Side-chain recognition between a minibinder and an EcsC family protein

The surface covered by this binder belongs to an EcsC family protein from Bacillota, and the sequence shown may be a single domain of it. Helices and adjoining loops form a largely nonpolar patch with charged residues at one end. A 94-residue minibinder lays its second helix along this patch. All structures here are computer-generated, and the binding effects are predicted from them rather than measured.

Target sequence: MGKKSLIKQEDVSNILNTCYEAAQKGIGKVSPPIEQFAEDYLCKSKTPEAAAKSMLNNQITKCATSGFLTGFGGLITLPITIPANVGSVLYVQMRMVACTAYMAGYDLNADQVQTFVYACLAGVSVNEVVKKAGVKVGQKIATNAINKIPGKALTKINQKIGFRFITKFGEKGIVNLGKMIPVVGAVINGSFDYVETKVIADRAYKMFFEGDYSAGDTEQNDVDFDEETVIMSNADSSLAPNR

Starting binder sequence: SIYEEKKEIMLFYFKVLFSLLPDAFDFIFKLILIQMKIELRDFKEEHPKLYEEFKKEILEIFKEQLYEYLIRTGEYDEKYYQKVIKIFEDFLNS

Predicted starting complex, target first:
């Protein structure tokens, strides 16, 4: 029997936007707003590059040493006492990528920056869009140039992001609440999340500090989506950065 | 039964939600609502009359446990309590 239900693009958009907003604002006294979070590292480092590397290494270490709840896609597998204060691994990953973008000088309120953050998380290349904006290989896109990327180009990228996350949440959703297998759950929630977080951290640094917009590409076909999981409503614009 | 299966899943989510430190509640609540939406989608579509009974029972359990949680954590405020209930009720009816 296949999956009980399909995750829709709207669901992905709601999860990502919720995490992005929480990453910026912080969560009460548990995690500060992203500007304060970034400032703590920037003040202790000689360059934004060094601050970002320090922050990214710290976040990777946190994922390696604690049982985080993973993102919403059906990976709530651990007793509620582990990660009650931090939220999901998706939140932590979103926060570290957004913080990297902020440290690199990008405006987190720009729809284009938000889309690039999501692309980094999803492993979706933005190389074609950046090339069409006239940026040379190995050059970081300027803040004012990124803001000029047309919304039509963002829509296409956001569709790919949605498809990638539907697949990702579907794979993680194989371990459902009623049939959690401890060994599989531990691999998905622990070691897999650590490896994934390390990959995402590398993508974030390359994208926002080194101008490498192809690091998000997979080794497999980019459109590895099941046609049935792409029963997409005409509300695909719901994956556009919400303003 | 499908009713009892879905009820057990909702009660698990309530257990997670009402074990949070208050600072995490609003963020995790939003994420949990999205997950509940996914879990209930087929039930709502395939058993609409049964879902109407389910909503009523689940809403009353939520109200009771939210009250106990807010009292236990020292966060009870009548406006906040009613706000959270309204959000959950709107979710159930969506």
């Amino acid at each position: 029997m296949g999956k009980k239900s399909l995750i829709k693009q709207e669901d992905v958009s709601n999860i990502l936007n919720t995490c992005y907003e929480a990453a910026q604002k912080g969560i009460g006294k548990v995690s500060p707003p992203i500007e304060q979070f970034a400032e703590d590292y920037l003040c202790k480092s000689k360059t934004p590059e060094a601050a970002a590397k320090s922050m990214l290494n710290n976040q990777i270490t946190k994922c390696a040493t604690s049982g985080f709840l993973t993102g919403f896609g059906g990976l709530i597998t651990l007793p509620i006492t582990i990660p009650a204060n931090v939220g999901s691994v998706l939140y932590v990953q979103m926060r570290m990528v957004a913080c990297t973008a902020y440290m690199a000088g990008y405006d987190l309120n720009a729809d284009q920056v938000q889309t690039f953050v999501y692309a980094c998380l999803a492993g979706v290349s933005v190389n074609e869009v950046v090339k069409k904006a006239g940026v040379k290989v190995g050059q970081k896109i300027a803040t004012n140039a990124i803001n000029k990327i047309p919304g039509k180009a963002l829509t296409k990228i956001n569709q790919k992001i949605g498809f990638r996350f539907i697949t990702k949440f579907g794979e993680k959703g194989i371990v459902n609440l009623g049939k959690m297998i401890p060994v599989v759950g531990a691999v998905i929630n622990g070691s897999f999340d650590y490896v994934e977080t390390k990959v995402i951290a590398d993508r974030a640094y390359k994208m926002f500090f080194e101008g490498d917009y192809s690091a998000g590409d997979t080794e497999q076909n980019d459109v590895d989506f099941d046609e049935e999981t792409v029963i997409m409503s005409n509300a695909d614009s719901s994956l556009a950065p919400n303003r | 039964s499908i009713y009892e299966e879905k009820k057990e899943i909702m009660l698990f989510y309530f257990k997670v939600l009402f074990s949070l430190l208050p600072d995490a509640f609003d963020f995790i609540f939003k994420l949990i609502l999205i997950q509940m939406k996914i879990e209930l989608r087929d039930f709502k579509e395939e058993h609409p009359k049964l879902y109407e009974e389910f909503k009523k029972e689940i809403l009353e359990i939520f109200k009771e446990q939210l009250y106990e949680y807010l009292i236990r954590t020292g966060e009870y405020d009548e406006k906040y309590y009613q706000k959270v209930i309204k959000i959950f009720e709107d979710f159930l009816n969506s």

At the outset, the binder's Phe27 sits among target Thr18, Cys19, Ala22, Ile27 and Tyr91. Binder Lys30, Leu31, Ile34 and Ile38 continue the line of contact, while Lys37 and Arg41 pair with target Glu10 and Asp11. Each round mutates the parent sequence, meaning the best design so far, and is judged against it.

Round 1 combines Ser19Leu and Lys37Arg. Ser19, in the binder's first helix, has no steady partner, whereas Lys37 forms a salt bridge with target Glu10. Once both mutations are made, the binder is predicted to grip the target about as tightly as the parent sequence does. The pose shifts, Leu19 grazes target Leu78, and Arg37 makes no lasting contact. The salt bridge may be dispensable, or the two changes may offset each other. Neither is kept.

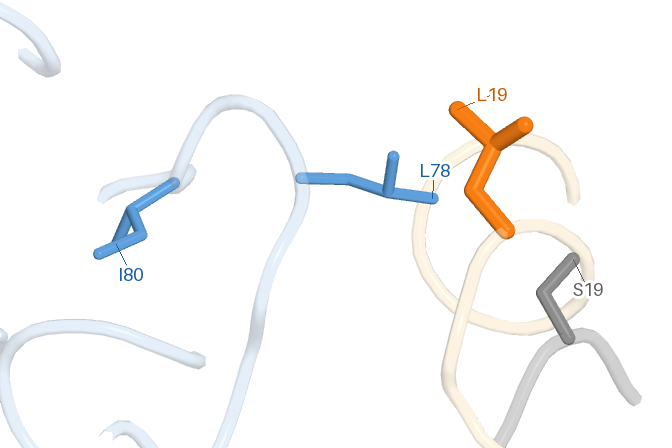
Ser19Leu near target Leu78 and Ile80, with the old side chain gray, the new one orange and target residues blue. Only one of the repeated predictions is pictured each time, with dashes for its possible hydrogen bonds; the text counts only contacts that most of the models share.

Round 2 pairs Phe12Arg with Phe27Leu. Phe12, in the first helix, has no stable contact, while Phe27 fills the site around target Ala22 and Tyr91. In this model, the pair appears to leave the binder worse at binding the target. No reliable pose emerges. Leucine may fill the site less well than an aromatic ring, but the new charge at position 12 could also be responsible.

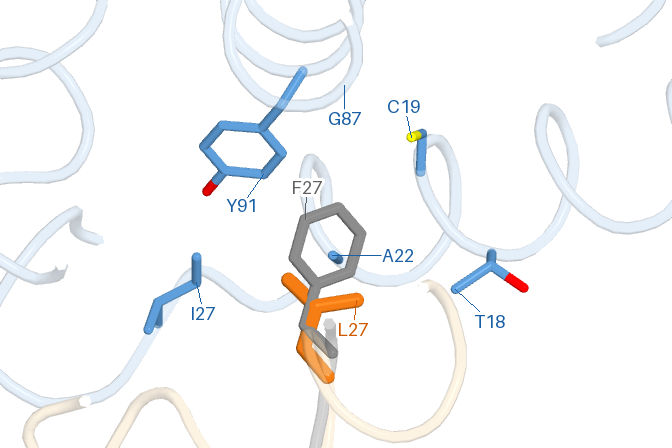
Phe27Leu among target Thr18, Cys19, Ala22, Ile27 and Tyr91.

Round 3 makes Lys30Leu, at a second-helix position resting against target Thr18. Relative to the parent sequence, the mutation is predicted to strongly disfavor complex formation. The variant cannot be placed on the target with confidence. The contact with Thr18 hardly explains so large a loss, though lysine's reach or charge may matter.

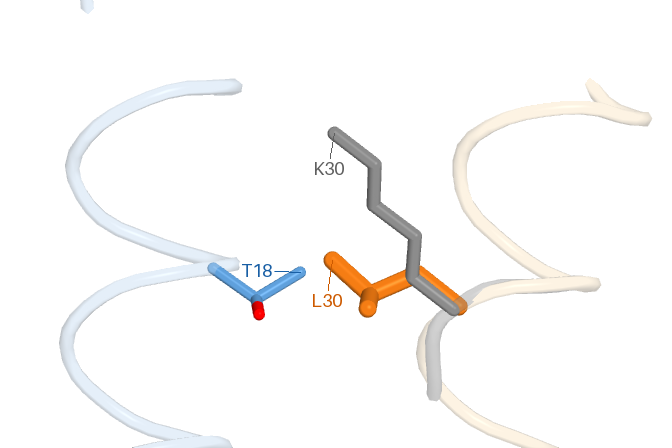
Lys30Leu beside target Thr18, with the variant laid onto the earlier design's pose.

Round 4 introduces Ile2Tyr and Phe27Tyr. Ile2, early in the first helix, has no regular contact, and Phe27 occupies its largely nonpolar site. The two mutations, when placed in the parent sequence, leave predicted binding about where it was. Tyr27 keeps the ring's contacts and adds a hydrogen bond to the backbone of target Gly87, while binder Gln35 comes against target Ile174. The site seems to accept a hydroxyl, whose bond may only repay the cost of leaving water. The parent sequence stays unchanged.

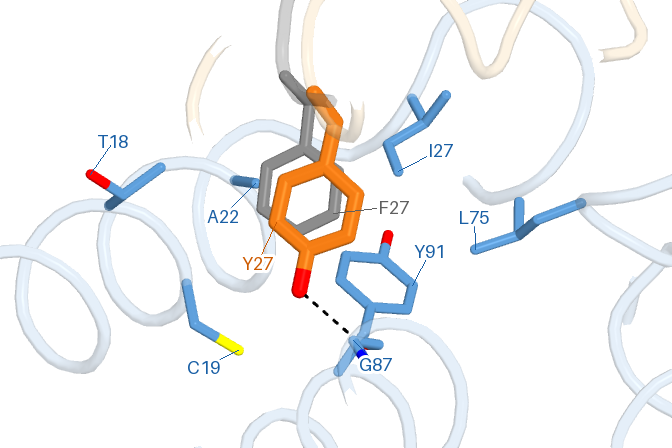
Phe27Tyr with target Thr18, Cys19, Ala22, Ile27, Gly87 and Tyr91.

Round 5 tests Ile28Tyr and Ile38Ser, both in the second helix. Ile28 only brushes target Phe72, while Ile38 lies against target Ile7 and Asp11. For this binder, the combination is expected to hinder binding. The model settles on no dependable arrangement. Serine would remove nonpolar bulk at position 38 and tyrosine could crowd position 28, but their effects cannot be separated.

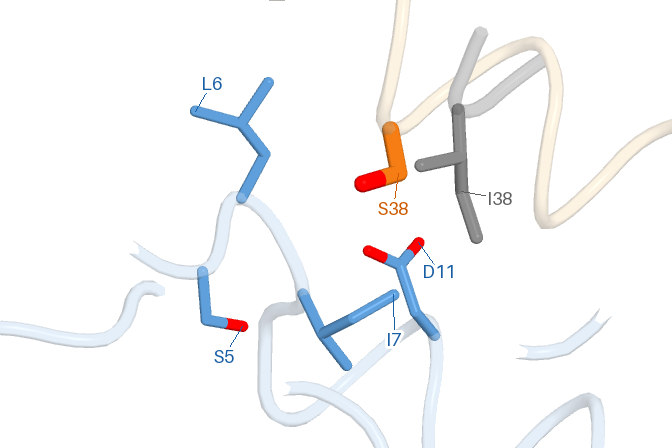
Ile38Ser near target Ser5, Leu6, Ile7 and Asp11.

Round 6 applies Phe12Leu and Phe27Asn, replacing one ring that lacks a steady partner and another that nestles by target Cys19, Ala22 and Tyr91. With these mutations, the binder is predicted to grip the target far more loosely than the parent sequence does. Its placement becomes uncertain. A small polar amide is plausibly a poor substitute for a ring in nonpolar surroundings, although Leu12 may contribute.

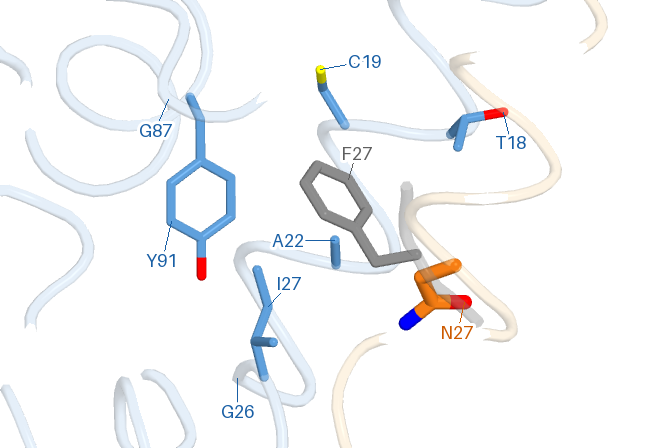
Phe27Asn among target Thr18, Cys19, Ala22, Ile27 and Tyr91.

Round 7 makes Lys30Val, again changing the neighbor of target Thr18. In this model, the mutation appears to leave the binder much worse at binding, and no trustworthy pose results. Valine is a weak helix former, but leucine, which suits helices, also fared badly. The likelier common cause is loss of the long, charged side chain.

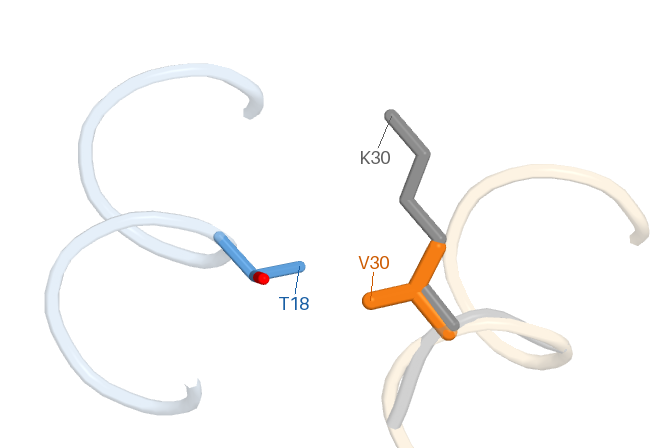
Lys30Val beside target Thr18, with the variant superimposed on the earlier design's pose.

Round 8 places Leu21Asp in the loop between the binder's first two helices, where Leu21 has no consistent target contact. Relative to the parent sequence, the mutation seems to leave modelled complex formation essentially unaffected. The pose moves, and Asp21 lightly meets target Gly73. Probably neither side chain contributes much here, and the mutation is dropped.

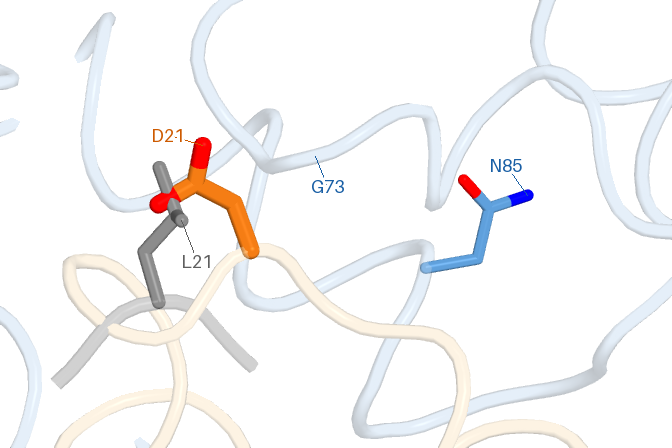
Leu21Asp near target Gly73 and Asn85.

Round 9 joins Phe12Asn with Leu21His. Neither original residue engages the target steadily. Placed in the parent sequence, the pair favorably shifts predicted binding. In an altered pose, Asn12 hydrogen-bonds to the backbone of target Gly178 and touches Ile181. His21 rests on target Leu75, their backbones sharing a hydrogen bond, and binder Glu5 gains a salt bridge to target Lys179. The gain probably comes from drawing the first helix and loop into the interface, though neither mutation can be credited alone. Both are carried forward.

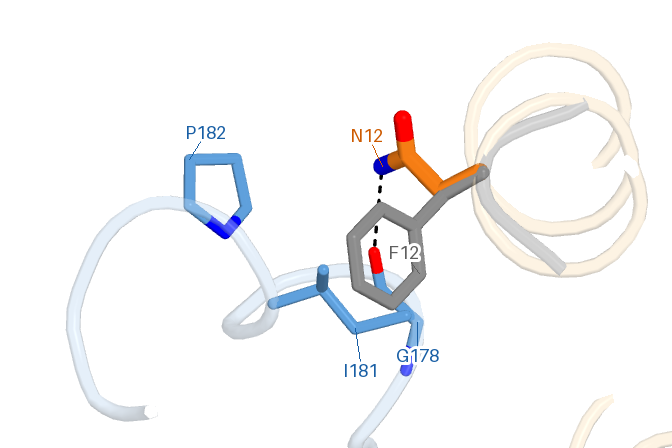
Phe12Asn with target Gly178, Ile181 and Pro182, the old binder laid onto the new pose.

Round 10 brings Leu20Met and Phe27Met. In the new parent sequence, loop residue Leu20 leans on target Ile76, and Phe27 holds its usual site. For this binder, the pair is predicted to hinder binding. Met20 finds no steady partner, and Met27 retains target Ala22, Ile27 and Tyr91 but loses Thr18 and Cys19. As the pose shifts, binder Asp23 and Ile34 gain contacts while Leu31 leaves target Gly87. Flexible methionines may fit less snugly at either position.

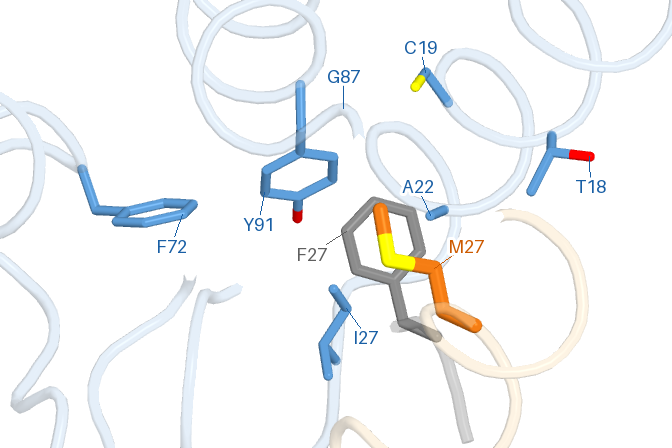
Phe27Met among target Thr18, Cys19, Ala22, Ile27 and Tyr91.

Round 11 combines His21Leu and Ile38His. His21 lies against target Leu75 with its backbone hydrogen bond, and Ile38 contacts target Leu6, Ile7 and Asp11. Once these are replaced, the binder is expected to hold the target far more loosely. No convincing complex is obtained. A flat, polar imidazole may be ill suited to the space that isoleucine fills, but the loop has changed too.

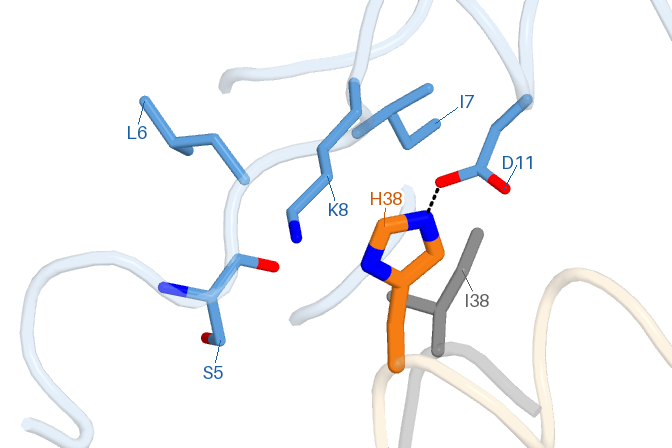
Ile38His near target Leu6, Ile7, Lys8 and Asp11.

Round 12 combines His21Leu and Gln35Phe. His21 again starts beside target Leu75, while Gln35, in the second helix, touches target Pro83 and Ile174. In this model, the pair appears to leave the binder better at binding the target. Phe35 keeps both contacts and also reaches target Ile15 and Leu177. Leu21 only skims Leu75, and binder Asp23 hydrogen-bonds to the backbone of target Lys29. A phenyl ring plausibly suits this nonpolar hollow better than an amide, although it is not tested alone. Both mutations enter the parent sequence. Because His21Leu is tolerated here, Ile38His becomes the likelier cause of the preceding loss.

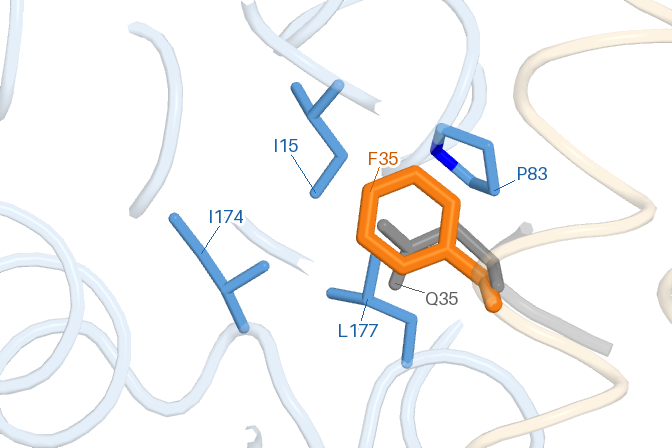
Gln35Phe among target Ile15, Pro83, Ile174 and Leu177.

Round 13 tests Ile34Ser and Phe35Trp. Ile34 covers target Asn14 and Ile15, and Phe35 sits in the adjacent hollow. In the parent sequence, these mutations produce a large unfavorable shift in computed binding. Ser34 keeps only Ile15, while Trp35 retains the phenyl ring's partners and adds target Phe169. Touching more residues need not mean a better fit: the indole may be too bulky, serine may bury too little surface, or both.

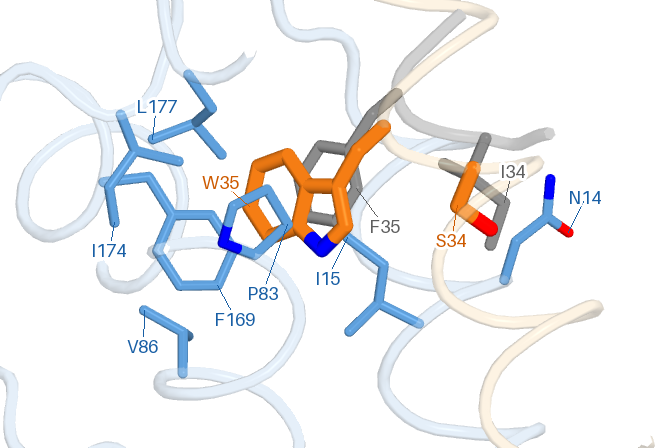
Phe35Trp and Ile34Ser with target Asn14, Ile15, Pro83, Phe169, Ile174 and Leu177.

Round 14 makes Arg41Gln in the second helix. Arg41 forms a salt bridge with target Asp11, hydrogen-bonds to the backbone of Leu6, and lies against Lys8 despite their like charges. For this binder, the mutation is predicted to hinder binding. Gln41 makes only glancing contact with target Ser5, and binder Lys37 takes up a salt bridge with Asp11. Arginine's reach and paired polar interactions apparently outweigh any repulsion from Lys8, and it is retained.

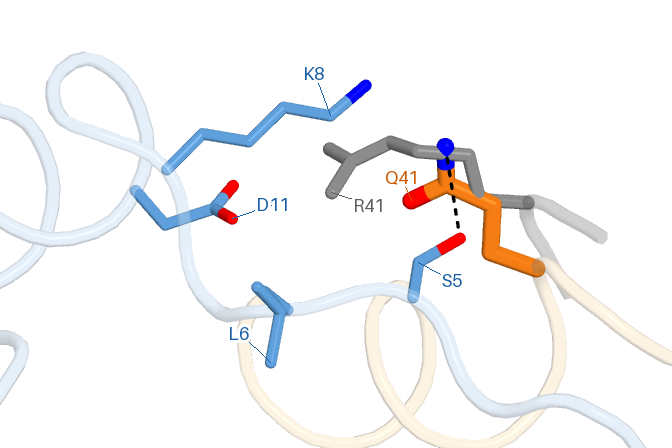
Arg41Gln near target Ser5, Leu6, Lys8 and Asp11.

Round 15 makes Leu20Ile in the loop, where Leu20 now has no steady target contact. Relative to the parent sequence, the mutation seems to favor complex formation in the model. Ile20 settles against target Leu75. Since the two residues are isomers, shape is the likely explanation, with branching nearer the backbone presenting nonpolar surface where the target can meet it. The mutation is kept.

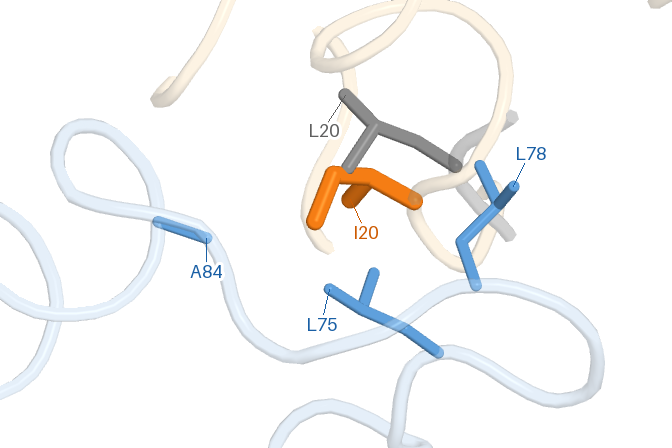
Leu20Ile with target Leu75, Leu78 and Ala84.

The best design overall carries Phe12Asn, Leu20Ile and Gln35Phe, with position 21 returned to leucine. It is predicted to bind far better than the starting binder, and its interface is modelled with confidence.

Final binder sequence: SIYEEKKEIMLNYFKVLFSILPDAFDFIFKLILIFMKIELRDFKEEHPKLYEEFKKEILEIFKEQLYEYLIRTGEYDEKYYQKVIKIFEDFLNS

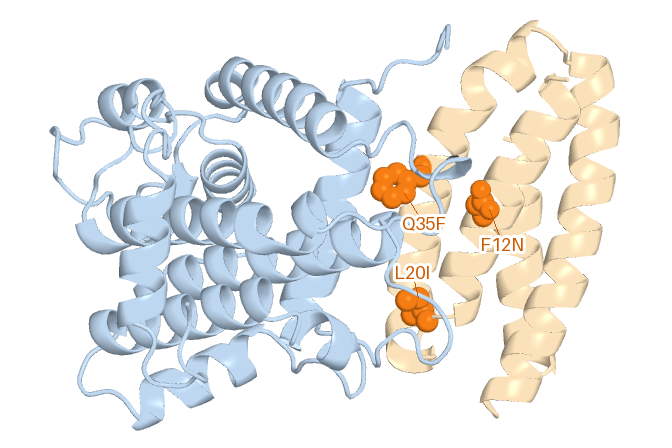
The whole final complex, with the target pale blue, the binder pale orange and side chains that differ from the start as orange spheres.

The predictions favor a binder whose second helix carries a well-fitted nonpolar stripe. Position 27 suits an aromatic ring, phenylalanine or tyrosine, against target Cys19, Ala22 and Tyr91. Position 35 suits phenylalanine beside target Ile15 and Leu177, and isoleucines at 34 and 38 complete the stripe. Lysine is preferred at 30, over target Thr18, and arginine at 41, within reach of target Asp11 and the Leu6 backbone. Beyond this helix, the favored design sets Ile20 against target Leu75 and Asn12 against the backbone of target Gly178, while binder positions 19, 21 and 37 appear more permissive.

The same predictions argue against leucine or valine at 30 and glutamine at 41. Less directly, because these changes came in pairs, they also argue against nonaromatic residues at 27, polar replacements at 34 or 38, and tryptophan at 35.